A nanobody against bacteriohemerythrin from Clostridium acetobutylicum

A phenylalanine lay among glutamates on the helical surface of bacteriohemerythrin from Clostridium acetobutylicum, an aromatic ring in a largely acidic site. A nanobody directed at this site was varied one design at a time, each made from and compared with the incumbent, the best design so far. All structures and binding outcomes described here were computed predictions, not experimental measurements.

Target sequence: MFVWKDEFELGIDKIDNEHRKLFEIANKGYELLKNEFYVDKYDKIMDIIVELKEYAEFHFSEEEDYLASIGYKKLFTHKLEHDSFIKKVESFNIKEIDYDQDKYIQEMLDFVVTWIKEHILEKDREYID

Starting nanobody: EVQLVESGGGLVQPGGSLTLSCAASGFTVSTGIMAWYRQAPGKKRELVAGVSRSGGKFYMDSVKGRFTISRDNAKNSVYLQMNSLRAEDTAVYYCAAILRITGIYYRKYWGQGTLVTVSS

Predicted complex (target, then binder):
Amino acid sequence: MFVWKDEFELGIDKIDNEHRKLFEIANKGYELLKNEFYVDKYDKIMDIIVELKEYAEFHFSEEEDYLASIGYKKLFTHKLEHDSFIKKVESFNIKEIDYDQDKYIQEMLDFVVTWIKEHILEKDREYID
Amino acid sequence: EVQLVESGGGLVQPGGSLTLSCAASGFTVSTGIMAWYRQAPGKKRELVAGVSRSGGKFYMDSVKGRFTISRDNAKNSVYLQMNSLRAEDTAVYYCAAILRITGIYYRKYWGQGTLVTVSS
């Protein structure tokens, strides 16, 4: 579960709002995972992961346009990091896990949240300096 | 060639409704992330609503509950239903398509815009 903190603010309202939305979508996955009585929760969580991936693609397009508009020198490297994240999320495959699916989903959500947090704090901060 | 043509703008009173349409050609709307943006005089262009390839919809906070984005794949079109319009919704509204071209590149295509004026 992710809780938004002031340290994630970059000071660019559009980008900050999009980052909040990414965490909001990821938190939907965590909330659904806690519901042990929901009959088809794994399918719905995978739908949430697709929603998150596609929103991330939208967000990355917005962020990359912004970086281009300010002449950010490391734009190409930033794009490669975005592409690597999308490809990693696309590799998730719950159907090939023949045991603890709750643990697999927990690990997927933790990867996504951790990646986004570290990307904001370590990479996105470089373009506001 | 990718083209987006907006229509449906006009003058409307506060509390009124409009439906904006975006007819796409040169690509299939279900293969892109489709969005509506708006730009008020003296303001930066801002996202209003979007719909992803899988059908996930997202909205800016100030329009949630009032605006609805939809996609009609058979007509290759995207719509923005705007209800409970307010003066602050006055802007030129642009349709946009975000398409993945190759590898790590996205290209954003824009329509020419349609003016929405909300005034009494």

Residues are numbered sequentially along each chain, without an antibody numbering scheme. All edits were made in the binder.

The first design carried Y106->R in CDR3, where the tyrosine had hydrogen-bonded to target E57 and rested against both E57 and S61. The modelled interface improved slightly, and the edit was kept. The arginine still lay against E57 and formed salt bridges with target E64 and D83, suggesting that a long, positive side chain suited this acidic patch.

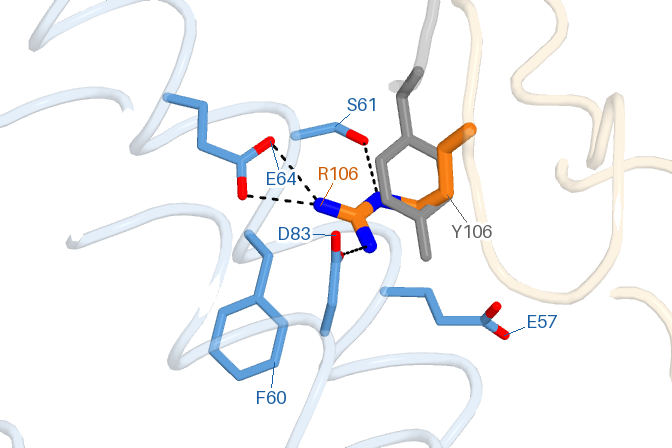
Y106->R is shown with the old side chain in gray, the new one in orange, and target E57, F60, S61, E64 and D83 in blue. Throughout, dashed lines are the polar contacts of just the one model drawn; some don't hold up in repeat predictions, and the text doesn't count them.

The edit I98->S replaced a CDR3 isoleucine that touched target F58 and S61. It was computed to be strongly unfavorable, and the incumbent stood. The serine hydrogen-bonded to S61 but no longer reached the aromatic ring, while binder S52 and S54 lost their hydrogen bonds to target E54. So small a side chain may have left the interface underfilled and allowed CDR2 to shift.

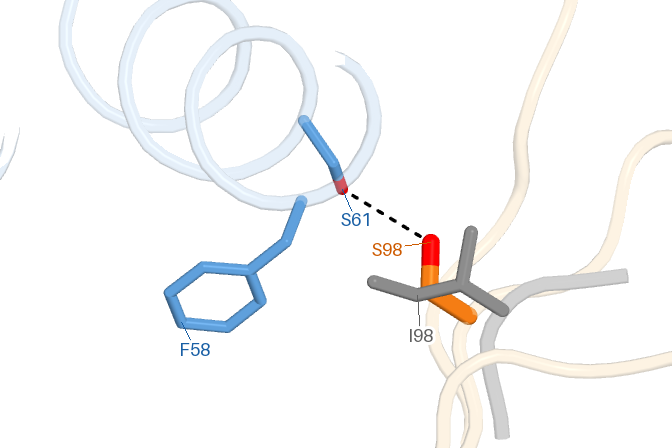
I98->S is shown with target F58 and S61.

Farther along CDR3, I104->T changed a residue whose contact in the incumbent was target D83. The edit was predicted to be slightly advantageous and was carried forward. The threonine lay against target I86 and K87 as well as D83, so the smaller branched side chain perhaps fitted this helix a little more easily.

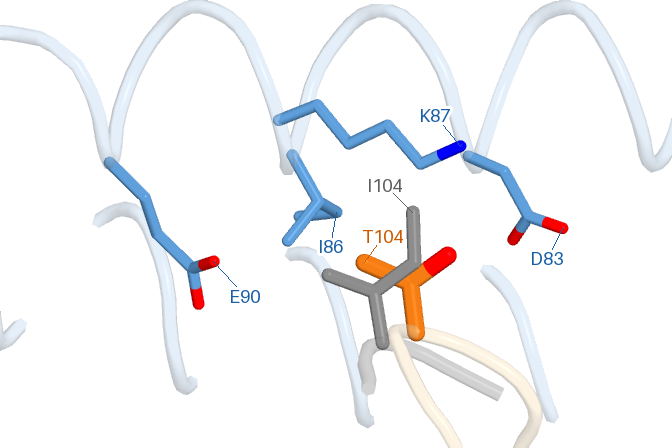
I104->T is shown with target D83, I86, K87 and E90.

In K108->R, arginine took the place of a CDR3 lysine that formed salt bridges with target E62 and D65. The modelled interface was about as good as before, and lysine stayed. Arginine preserved both bridges, touched target S61 and hydrogen-bonded to its backbone, while binder R106 came near the like charge of target K79. The added contacts brought no evident net benefit.

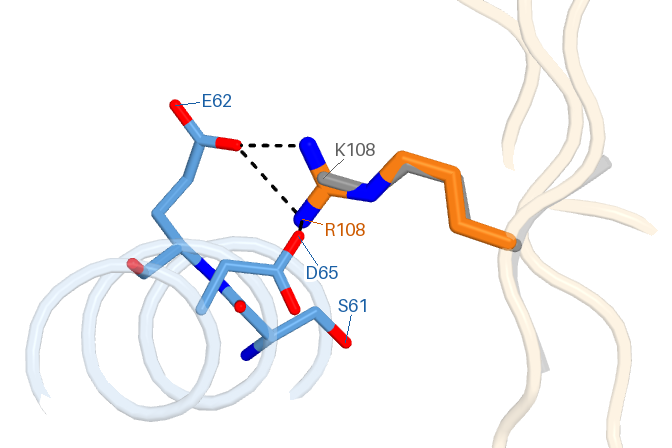
K108->R is shown with target S61, E62 and D65.

The binder's own F58, in CDR2, nestled against target Y55 and F58. The edit F58->H was predicted to be severely damaging and was discarded. The model could not place this nanobody reliably, so no new contacts could be described. Histidine, being smaller and more polar, was probably a poor substitute in the cluster of aromatic rings.

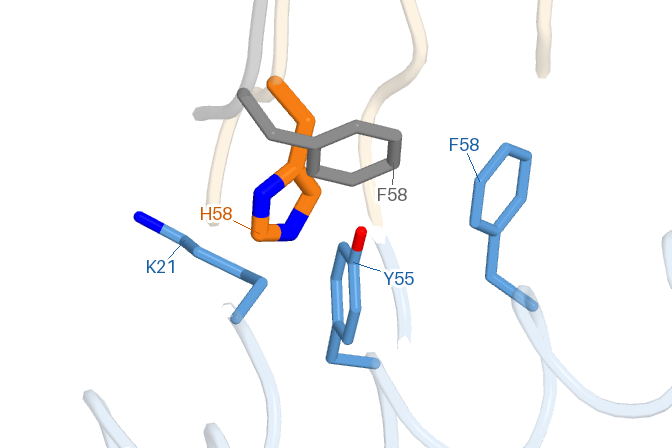
Binder F58->H is shown with target K21, Y55 and F58.

The edit R106->L exchanged the arginine that lay against target E57, hydrogen-bonded to S61 and paired with E64 and D83. The modelled interface deteriorated sharply, and arginine was retained. Of those contacts, leucine kept only the one with E57. Binder I33 and Y37 also lost some packing, and T104 traded packing against target D83 for a hydrogen bond. Since tyrosine had served nearly as well as arginine, the position seemed to need reach and a polar tip, with charge a possible further benefit.

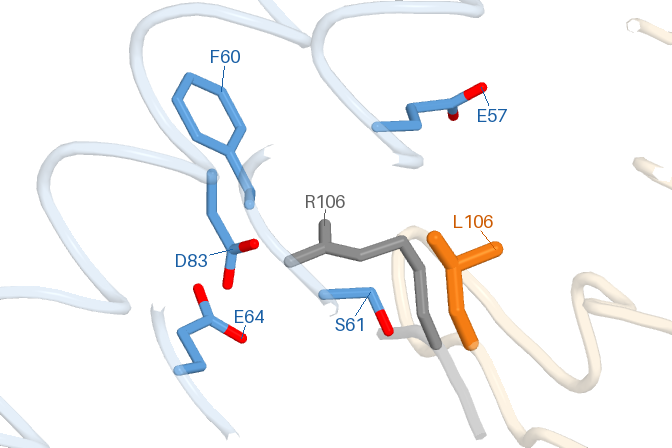
R106->L is shown with target E57, F60, S61, E64 and D83.

The next design combined S52->N in CDR2 with R100->K in CDR3. The serine had touched and hydrogen-bonded to target E54, and the arginine had bridged to target E57 and E90 close to the like charge of K53. The pair was computed to be highly unfavorable and was dropped. Asparagine touched E54 without the hydrogen bond, lysine kept both salt bridges, and binder I33, T104 and R106 each lost some packing, although T104 gained a hydrogen bond to target D83. A poor fit of the amide or the loss of arginine's broad charged group could have been responsible, but neither edit was tried alone.

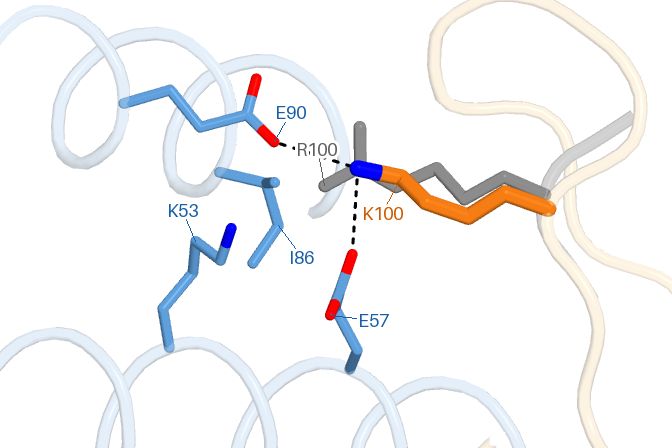
R100->K is shown with target K53, E57, I86 and E90.

The edits S52->K and R53->L were made together in CDR2. Beside the serine's hydrogen bond to target E54, the arginine had made salt bridges with E54 and E57, along with packing and a backbone hydrogen bond to E54, all near target K53. This design was predicted to be very damaging, and the incumbent remained. No dependable bound arrangement emerged. Removal of the salt bridges was a plausible cause, though the effect of the new lysine could not be separated from it.

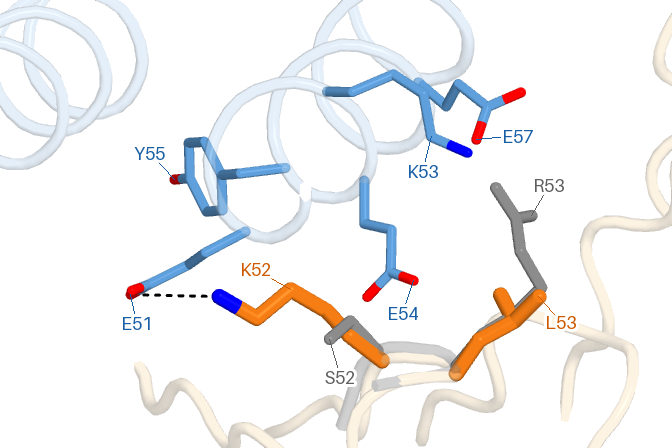
S52->K and R53->L are shown with target E51, K53, E54, Y55 and E57.

The single edit R53->N changed the same arginine, the partner of target E54 and E57. The modelled interface deteriorated, so arginine stayed. Asparagine merely touched E54, with neither the salt bridges nor the backbone hydrogen bond, and contacts shifted at binder T104 and R106. Pairing with the glutamates apparently outweighed any repulsion between the arginine and target K53.

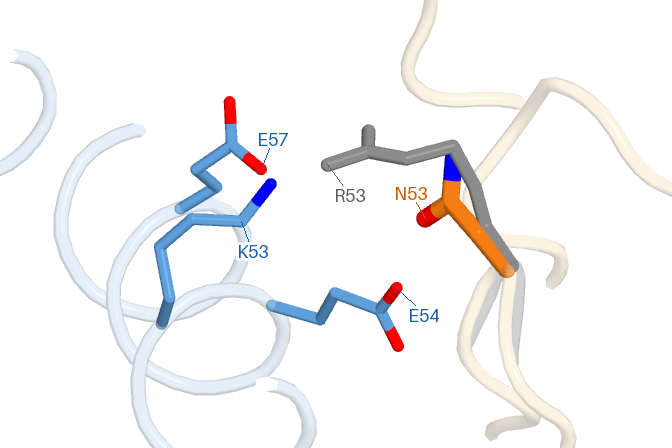
R53->N is shown with target K53, E54 and E57.

Another CDR2 design joined S52->L with S54->A, replacing serines that both hydrogen-bonded to target E54. It was computed to be favorable and became the incumbent. Leucine spread across target E51, E54 and Y55, alanine kept the backbone hydrogen bond to E54, and binder I33 lost touch with target E57. Broader packing probably more than repaid the lost side-chain hydrogen bonds, which are often worth little where water competes for them. The gain could be credited only to the pair.

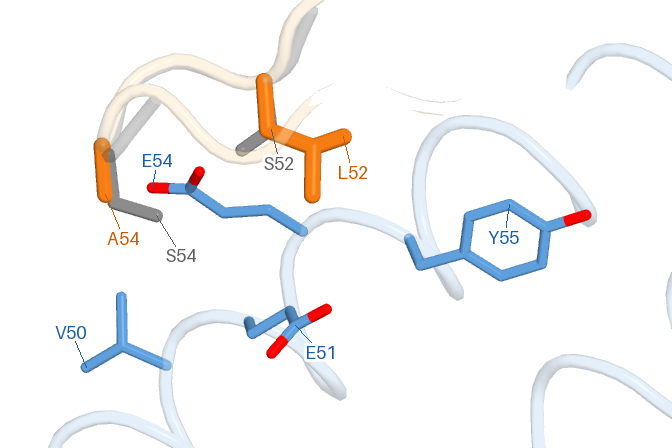
S52->L and S54->A are shown with target V50, E51, E54 and Y55.

The edit T104->I put the starting residue back where threonine touched target D83, I86 and K87. It was predicted to be tolerated, with no clear change, and threonine was kept. Isoleucine contacted D83 and K87 but not I86, while binder I33 reached target E54 and binder R106 approached target K79. The small earlier preference for threonine was thus not evident in this background.

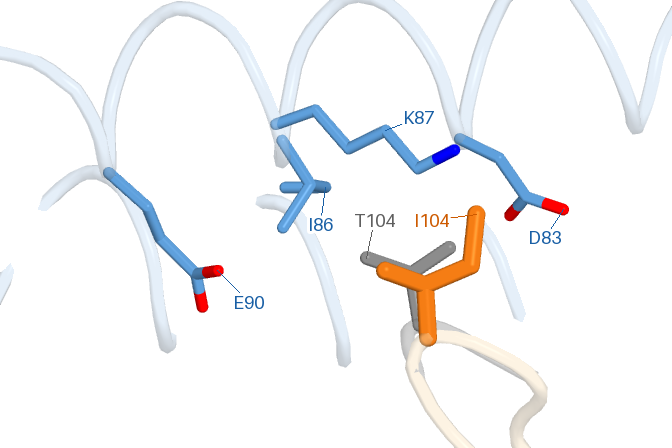
T104->I is shown with target D83, I86, K87 and E90.

With K108->Y, an aromatic residue replaced the lysine paired with target E62 and D65. The edit was computed to be roughly neutral and was not adopted. Tyrosine lay against target S61 and hydrogen-bonded to the side chain and backbone of E62, while the binder's framework R45 took up a salt bridge with D65. These contacts may have made up for those of the lysine.

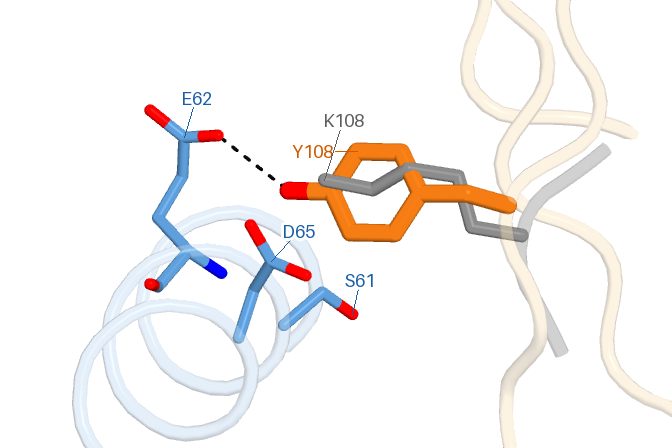
K108->Y is shown with target S61, E62 and D65.

The edit I98->Q returned to the isoleucine resting on target F58 and S61. The modelled interface neither improved nor deteriorated appreciably, and isoleucine remained. Glutamine hydrogen-bonded to target S61 and to the backbone of E57. Like serine, it lacked the contact with target F58, so that loss alone seemed insufficient to explain the serine result. Its greater size and extra hydrogen bond may have compensated, although CDR2 had also changed in the meantime.

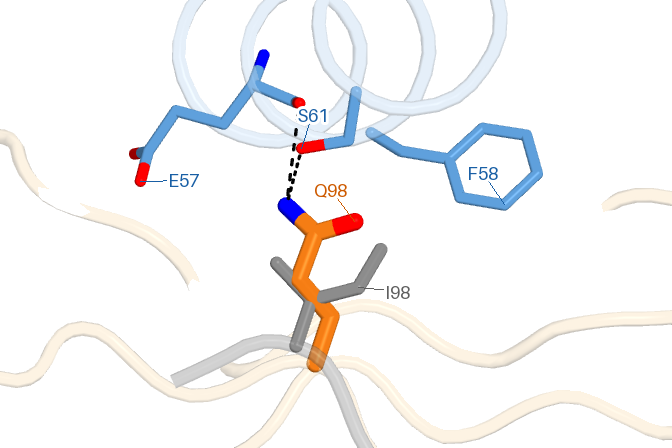
I98->Q is shown with target E57, F58 and S61.

In T104->V, a methyl group replaced the hydroxyl of the threonine lying against target D83, I86 and K87. The edit was predicted to be tolerated without benefit, leaving the incumbent in place. Valine touched the same residues, while binder Y105 met target K79 and binder R106 drew near it. The hydroxyl therefore appeared dispensable.

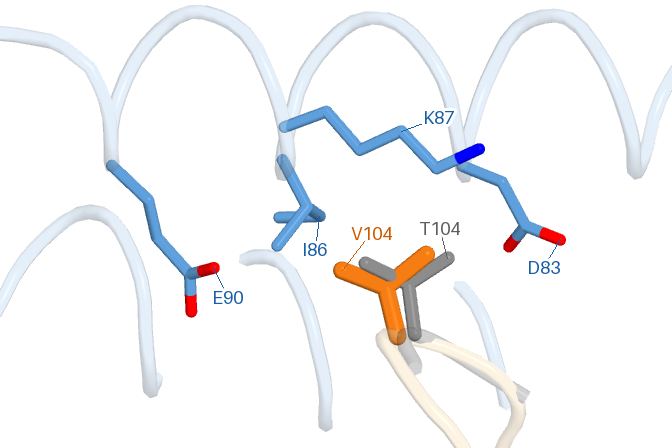
T104->V is shown with target D83, I86, K87 and E90.

The best design overall carried S52->L, S54->A, I104->T and Y106->R. Its interface was modelled with confidence and was greatly improved over that of the start.

Final nanobody: EVQLVESGGGLVQPGGSLTLSCAASGFTVSTGIMAWYRQAPGKKRELVAGVLRAGGKFYMDSVKGRFTISRDNAKNSVYLQMNSLRAEDTAVYYCAAILRITGTYRRKYWGQGTLVTVSS

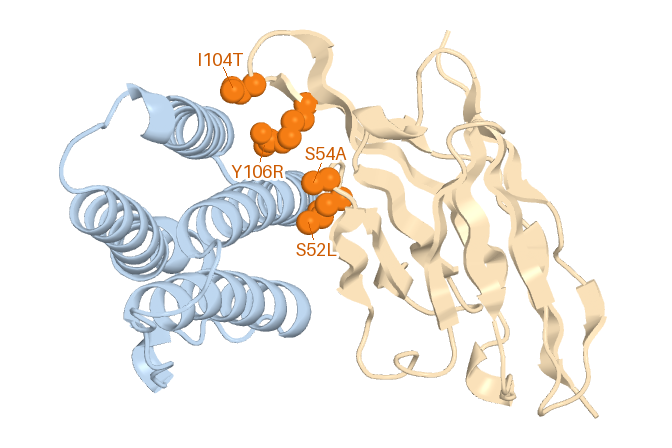
The whole final complex is shown with the target in pale blue, the binder in pale orange, and the side chains that differ from the start as orange spheres.

Taken together, the predictions favored a binder that covered the target's Y55 and F58 with nonpolar side chains and met the surrounding carboxylates with long basic ones. Binder F58 lay against both rings, and I33, L47 and I98 joined it on target F58. In CDR2, leucine at 52 with alanine at 54 was preferred to the serines. Arginine was favored at binder 53, facing target E54 and E57, and at 106, facing E64 and D83. Binder R100 paired with target E57 and E90 and binder Y37 hydrogen-bonded to E62, though neither was tested alone.

There was latitude at binder 98 for isoleucine or glutamine, at 104 for threonine, valine or isoleucine, and at 108 for lysine, arginine or tyrosine. The predictions disfavored histidine at 58, serine at 98, leucine at 106 and asparagine at 53, as well as the pairings of N52 with K100 and K52 with L53.